Engineer: The target is the NADH:ubiquinone oxidoreductase intermediate-associated protein 30 domain-containing protein from Shewanella colwelliana: MTTPKVESRLVDFSDKEATWTIVNDGVMGGRSRSDFKVEHDSGRFSGVVSLENNGGFASVNRSVQISKTLPAEYNNRWRINIDIIGDGRTYQLRLRNQAGTTFKADFETQADTPQQLTFSANDFIESFRGRTFPQNPKPQWNDLVTIGFLIADKQAGEFQLTVKAINWYLE

The starting design is a 75-residue minibinder: SKREKLLKVQEKFDLFFEGVMNMIDFFEREAREIAERGDEEALKKLKKKMEKFEKNVEKEFKELMEELKEVLEEQ

Structure prediction before any mutation:
């Protein structure tokens, strides 16, 4: 018998006022292209990663509301759960807090296979402009302002990640 | 709103610098490997890639700075 979990949506894909923002390597002169399309109650992050002009990444993010409060004393028990269908490539789940600190966690996908992946705060590593700081504090869930996905690591070519759900779980 | 536009520009700067730092790390690793094997032709090719990268980065940084200035100057 499993312990009951409190679930709520971190991202509501039916929220038409929410905006998914694409940021690709064009910011440094690269030629990668991507899009995020919401269809029914899921999102699809897809495009082409190009290594031209020393690029090699594509990303998408959206804001999350601070008012989705999770009790701070339970920070080590809360999890982010994602339901995805990938293409066999490796992606990053990226978070940003109110101070502007970025955290990331890599996840592998199996081509055309539904997966449910769970992330604790300890699964993330602080990242700042190409450097990682594994000894720095882990994310505080009630302080997050942005969630997103990134593909890089010289994974050139067409890519597709379908995101069926992004939820909060209490373990 | 002006705050939303500033946040989007901040994200562009952060990813710009992340990409630049990753490429600098790559060039440093390549230079060490080439120096260890003494491959003069590879070194010449690497130097040309570094020069092209530097010019592209300078252009894109100027564009980012201009985007930030435009957001700051909005009424």
């Amino acid at each position: 018998m499993t312990t009951p979990k409190v679930e709520s949506r971190l991202v509501d894909f039916s929220d038409k006022e929410a905006t998914w923002t694409i940021v690709n390597d064009g910011v440094m002169g690269g030629r990668s292209r991507s899009d995020f399309k919401v269809e029914h109650d899921s999102g699809r992050f897809s495009g082409v990663v190009s290594l031209e002009n020393n690029g090699g990444f594509a990303s998408v993010n959206r804001s999350v509301q601070i008012s989705k409060t999770l009790p701070a004393e339970y920070n080590n028990r809360w999890r982010i759960n994602i339901d995805i269908i990938g293409d066999g490539r490796t992606y990053q789940l990226r978070l940003r807090n109110q101070a502007g600190t970025t955290f990331k966690a890599d996840f592998e996908t199996q081509a055309d296979t539904p997966q449910q992946l769970t992330f604790s705060a300890n699964d993330f590593i602080e990242s700042f402009r190409g450097r990682t700081f594994p000894q720095n504090p882990k994310p505080q869930w009630n302080d997050l302002v942005t969630i997103g996905f990134l593909i890089a690591d010289k994974q050139a070519g067409e890519f597709q990640l379908t995101v069926k759900a992004i939820n909060w779980y209490l373990e | 709103s002006k705050r939303e536009k500033l946040l989007k520009v901040q994200e562009k700067f952060d990813l710009f610098f992340e990409g630049v730092m990753n490429m600098i790390d790559f060039f440093e690793r390549e230079a060490r490997e080439i120096a260890e094997r003494g491959d003069e032709e590879a070194l010449k090719k690497l130097k040309k890639k570094m020069e092209k990268f530097e010019k592209n980065v300078e252009k894109e940084f100027k564009e980012l700075m201009e985007e930030l200035k435009e957001v700051l100057e909005e009424q």

How does it sit on the target?

Analyst: Its first helix supplies most of the interface. Binder Lys12, Leu15 and Phe16 cover a hydrophobic patch formed by target Val23, Val27, Met28 and Phe57, while binder Asp14 and Glu18 pair with target arginines. The second helix adds Phe53 and Glu60. All structures and binding effects here are computed, with no experimental test.

Engineer: Each step is compared with the best design so far, the parent sequence. Would F17Y leave binding unaffected?

Analyst: No, predicted binding drops. In the first helix, Phe17 lies against target Arg129, and tyrosine does too. The contacts don't explain why the added hydroxyl hurts.

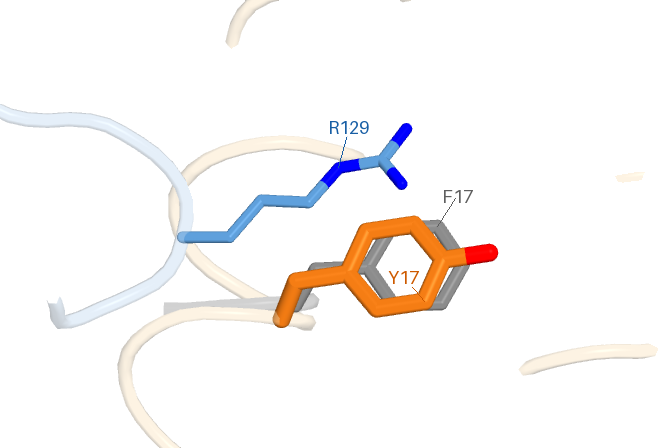
F17Y beside target Arg129, with the old side chain gray, the new one orange and target residues blue. In every panel, a dashed line is a polar contact in that particular model; some don't hold up in repeat predictions, and the text doesn't count them.

Engineer: Would F17L count as an affinity-maturing mutation?

Analyst: No, predicted affinity falls sharply. Phenylalanine's flat ring may suit the guanidinium group of target Arg129, but the leucine variant cannot be placed reliably on the target, so its contacts are unknown.

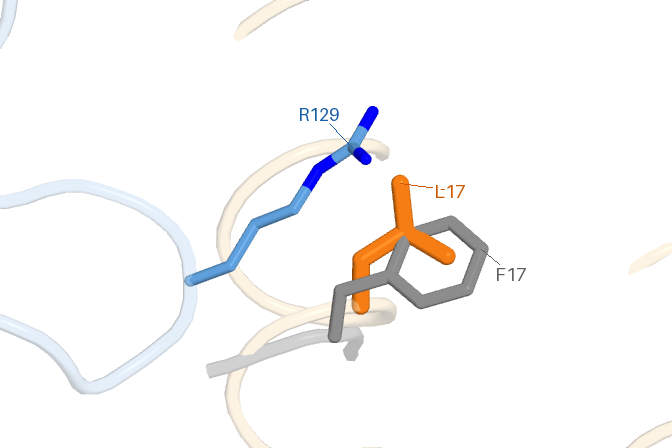
F17L with target Arg129.

Engineer: Does L64M impair binding?

Analyst: Yes, modeled binding is impaired. Either side chain at this second-helix position only grazes target Val27. Elsewhere, binder Lys52 gains a hydrogen bond to target Asn53, while binder Asp14 loses its salt bridge to target Arg129, possibly a poor trade.

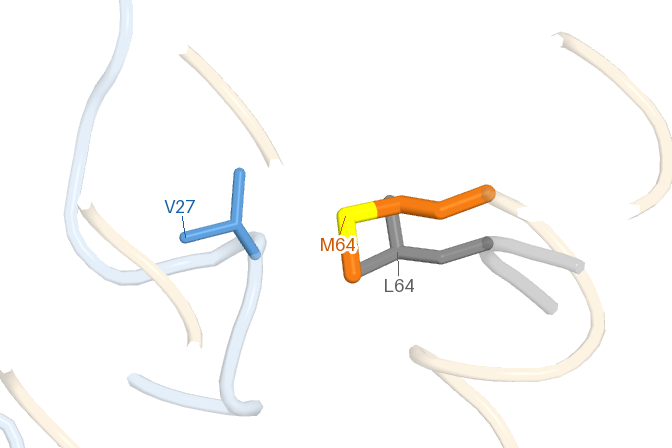
L64M with target Val27.

Engineer: Would E60H bind better or worse than the parent sequence?

Analyst: Better, by prediction, so it is carried forward. Like glutamate, histidine rests against target Val27, Met28 and Gly29. That stretch is uncharged, so a mostly neutral ring may be easier to bury there than a carboxylate.

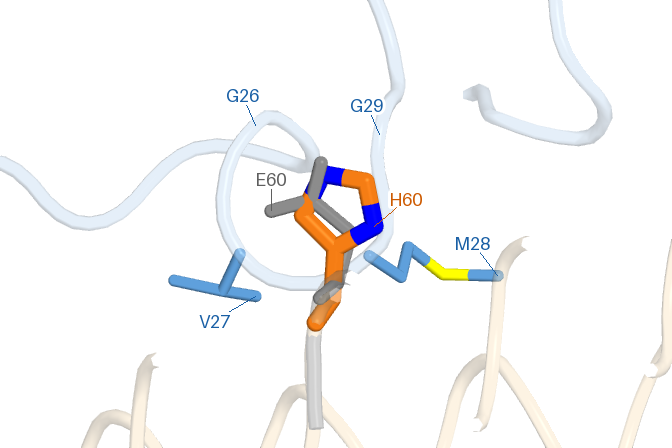
E60H with target Gly26, Val27, Met28 and Gly29.

Engineer: With His60 in the binder, is it true that F17L makes no difference?

Analyst: No, binding is expected to drop. Leucine does reach target Arg129, and binder Glu11 trades its salt bridge with target Arg96 for a hydrogen bond to target Asn61. Since tyrosine also loses, position 17 seems to prefer a plain aromatic ring.

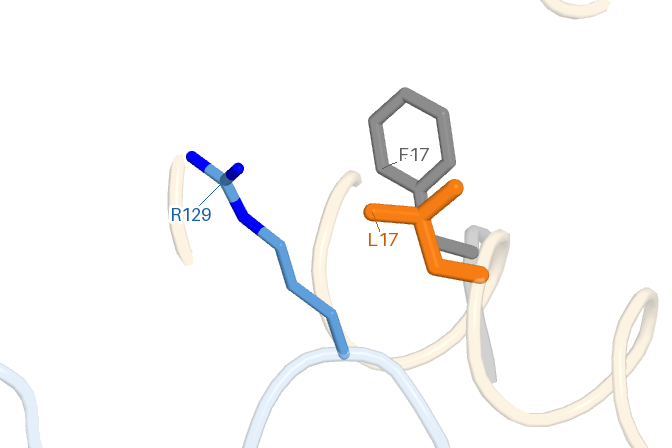
F17L beside target Arg129.

Engineer: Does Q10Y mature affinity?

Analyst: No, computed affinity stays flat, and the binder keeps Gln10 in its first helix. Tyrosine retains the contact with target Arg96 and also meets target Gly100, hydrogen bonding to its backbone. Binder Asp14 switches a salt bridge from target Arg129 to Arg94. Added contacts need not bring a net gain.

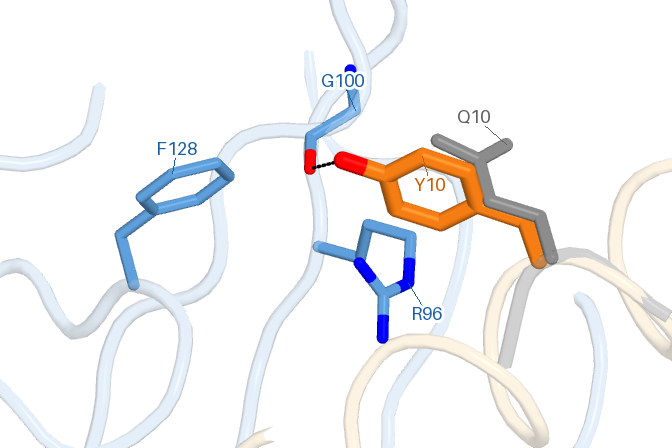
Q10Y with target Arg96, Gly100 and Phe128.

Engineer: Does M23N weaken binding?

Analyst: No, it improves predicted binding and joins the parent sequence. Met23, in the first helix, simply leans on target Asn54. Asparagine keeps that contact and hydrogen bonds to both its backbone and side chain, so the amide probably matches this polar spot better. Binder Glu11 also shifts from target Arg96 to Asn61.

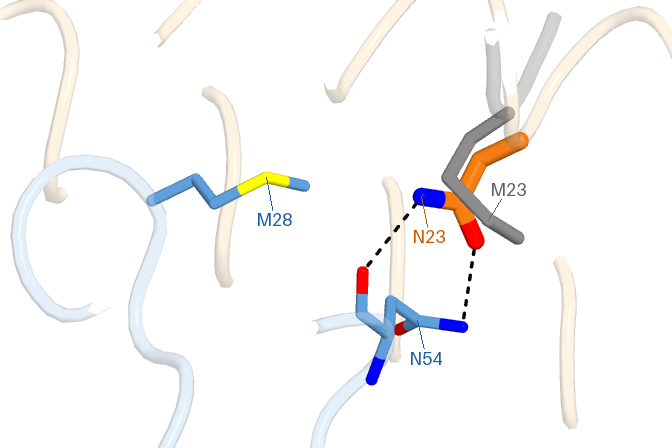
M23N with target Met28 and Asn54.

Engineer: Is R3N better or worse than that parent sequence?

Analyst: Neither, modeled binding is about the same, so Arg3 stays. This residue near the binder's N-terminus only brushes target Gln98, and asparagine makes no lasting contact. Binder Lys8 meets target Thr21 and binder Glu11 returns to target Arg96, without evident benefit.

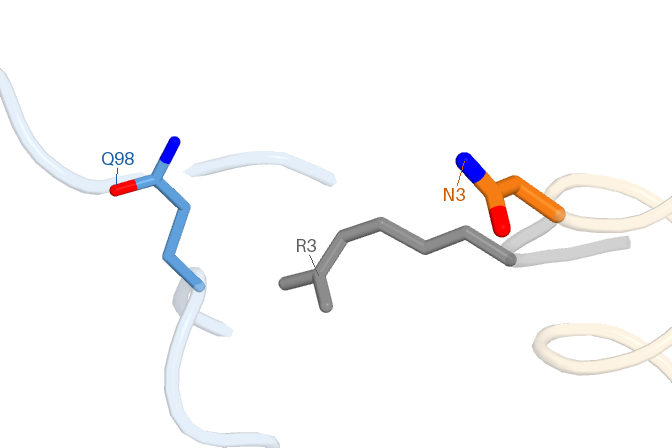
R3N with target Gln98.

Engineer: Would F53T leave binding unchanged?

Analyst: No, it is predicted to fall. From the second helix, Phe53 presses against target Asn54, which threonine scarcely reaches. The large ring probably provides cover that a short side chain cannot.

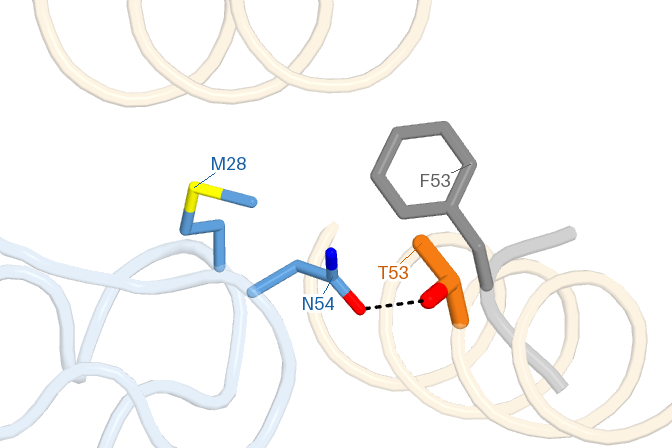
F53T with target Met28 and Asn54.

Engineer: Would K12H, E18Q and N23L together be affinity-maturing?

Analyst: No, they erode predicted affinity severely. Binder His12 keeps the contact with target Val27 and adds Val23. Binder Gln18 still touches target Arg129 and Gly130 but lacks the salt bridge to Arg94. Binder Leu23 touches target Asn54 without asparagine's hydrogen bonds. The lost polar interactions are plausible causes, though this step isolates none of the mutations.

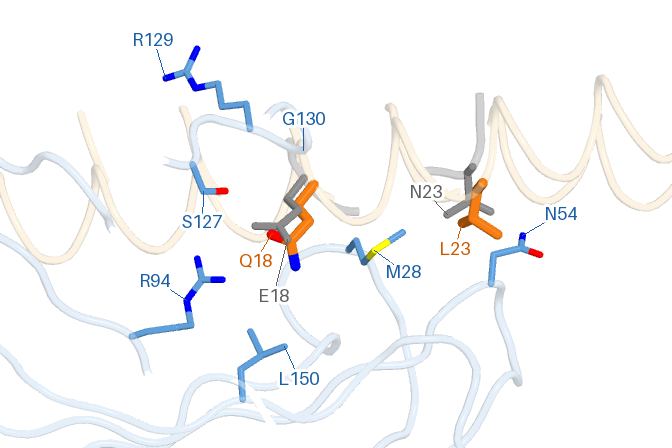
E18Q and N23L with target Met28, Asn54, Arg94, Ser127, Arg129, Gly130 and Leu150.

Engineer: Does combining D14N, G19P and H60M impair binding?

Analyst: Yes, modeled binding is far worse, and no dependable bound arrangement emerges. In the parent sequence, Asp14 forms salt bridges with target Arg96 and Arg129, Gly19 skims target Met28, and His60 covers target Val27 through Gly29. Asparagine removes a charge and proline may distort the first helix, but the blame cannot be assigned.

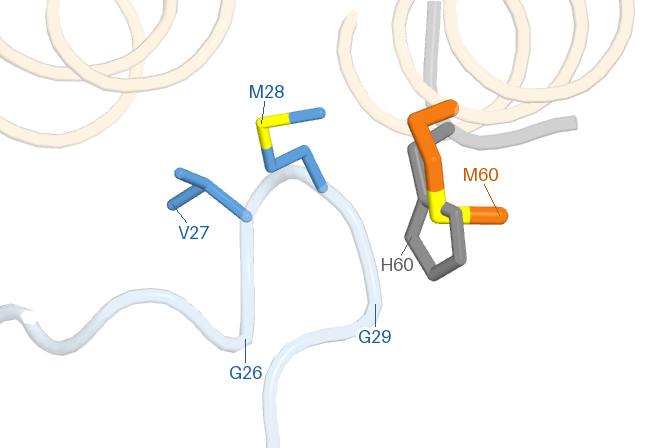
H60M with target Gly26, Val27, Met28 and Gly29.

Engineer: Would H60F bind better or worse?

Analyst: About the same, by prediction, so the binder keeps His60. Phenylalanine covers the same target residues, Val27, Met28 and Gly29, while binder Glu11 moves from target Asn61 to Arg96. Either ring seems acceptable here.

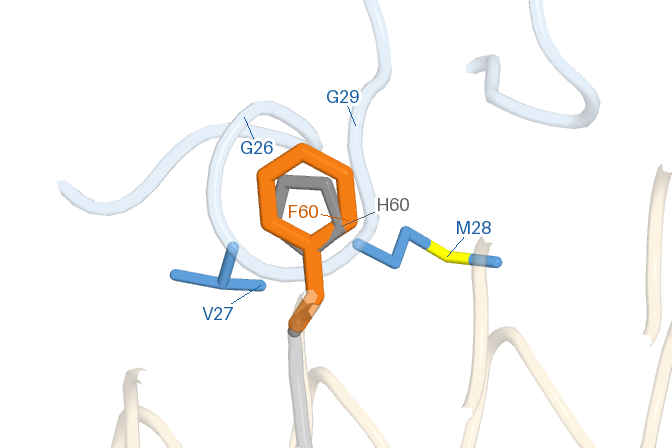
H60F with target Gly26, Val27, Met28 and Gly29.

Engineer: Is binding unaffected by R3Q, M21Y and H60M together?

Analyst: No, computed binding drops. Binder Gln3 loses the faint contact with target Gln98. In the first helix, Tyr21 settles against target Arg129, which Met21 hardly touches, and binder Met60 retains histidine's packing partners. These contacts don't explain the loss or single out a mutation.

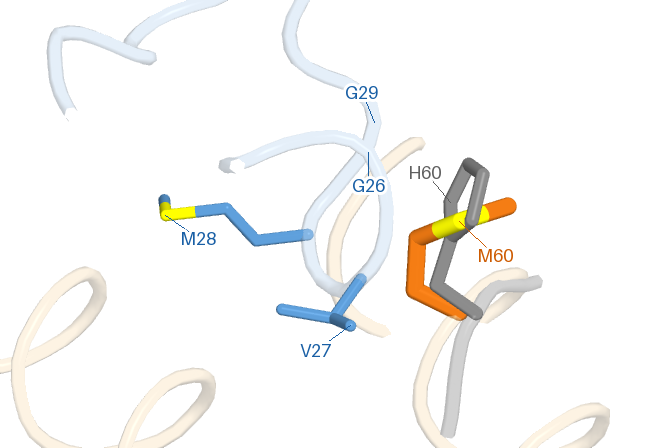
H60M beside target Gly26, Val27, Met28 and Gly29.

Engineer: Would E11I, G19F and M21F together mature affinity?

Analyst: Yes, predicted affinity rises, and all three enter the parent sequence. Binder Ile11 gives up glutamate's hydrogen bond to target Asn61 and nestles against Val23, Asn61 and Arg96. Where glycine only skims target Met28, binder Phe19 reaches target Met28, Phe57, Leu150 and Ala152. Binder Phe21 makes fuller contact with target Arg129 than methionine does.

Binder Lys8, Lys12 and Leu15 also gain contacts with target Thr21, Val23 and Leu150, respectively. In exchange, binder Asp14 loses its salt bridge to target Arg129, and binder Glu18 stops resting on target Arg129 and Gly130. Broader hydrophobic burial probably outweighs those losses, but the credit belongs to the set.

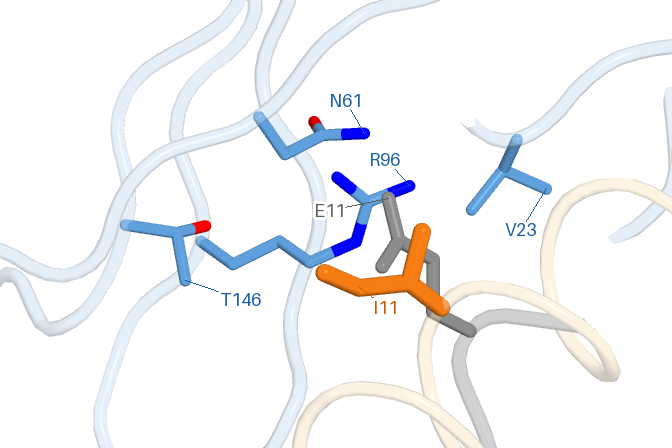
E11I with target Val23, Asn61, Arg96 and Thr146.

Engineer: Does F53V impair binding of this parent sequence?

Analyst: Yes, binding is predicted to weaken. Valine still contacts target Asn54, but binder Ile11 loses touch with target Val23, and binder His60 loses a hydrogen bond to the backbone of target Gly29. Valine and threonine are both small and beta-branched, so they may support the helix and its placement less well than phenylalanine.

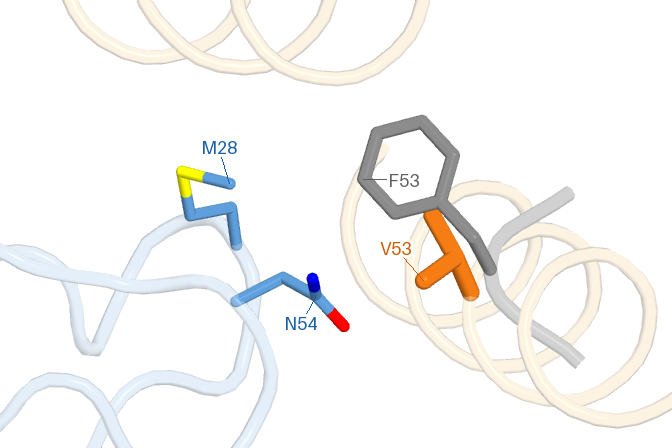
F53V with target Met28 and Asn54.

Engineer: Which design is best overall?

Analyst: The one carrying E11I, G19F, M21F, M23N and E60H: SKREKLLKVQIKFDLFFEFVFNNIDFFEREAREIAERGDEEALKKLKKKMEKFEKNVEKHFKELMEELKEVLEEQ

Its predicted binding is far better than the starting design's, and its interface is modeled with confidence.

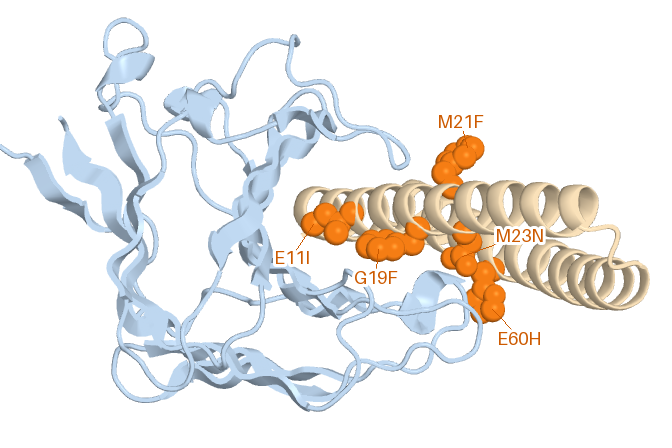
The final complex, with the target pale blue, the binder pale orange and side chains that differ from the start as orange spheres.

Engineer: What does this target want from a binder?

Analyst: The predictions favor a hydrophobic helix face, here Ile11, Leu15, Phe16 and Phe19, over target Val23, Val27, Met28, Phe57, Leu150 and Ala152. Beside it, they favor acids facing basic residues: binder Asp14 with target Arg96, and binder Glu18 with target Arg94 and Lys104. Binder Phe17 and Phe21 lie against target Arg129. Support for the choices at binder positions 11, 14, 18, 19 and 21 comes from combined mutations, and for 15 and 16 from contacts alone.

Single mutations give clearer guidance. They favor phenylalanine at binder position 17, a hydrogen-bonding asparagine at 23 and a bulky phenylalanine at 53 around target Asn54, and histidine or phenylalanine over glutamate at 60. They disfavor tyrosine or leucine at 17, small branched residues at 53 and methionine at 64. More tentatively, the predictions argue against neutralizing the binder's Asp14 and Glu18 or putting proline inside its first helix.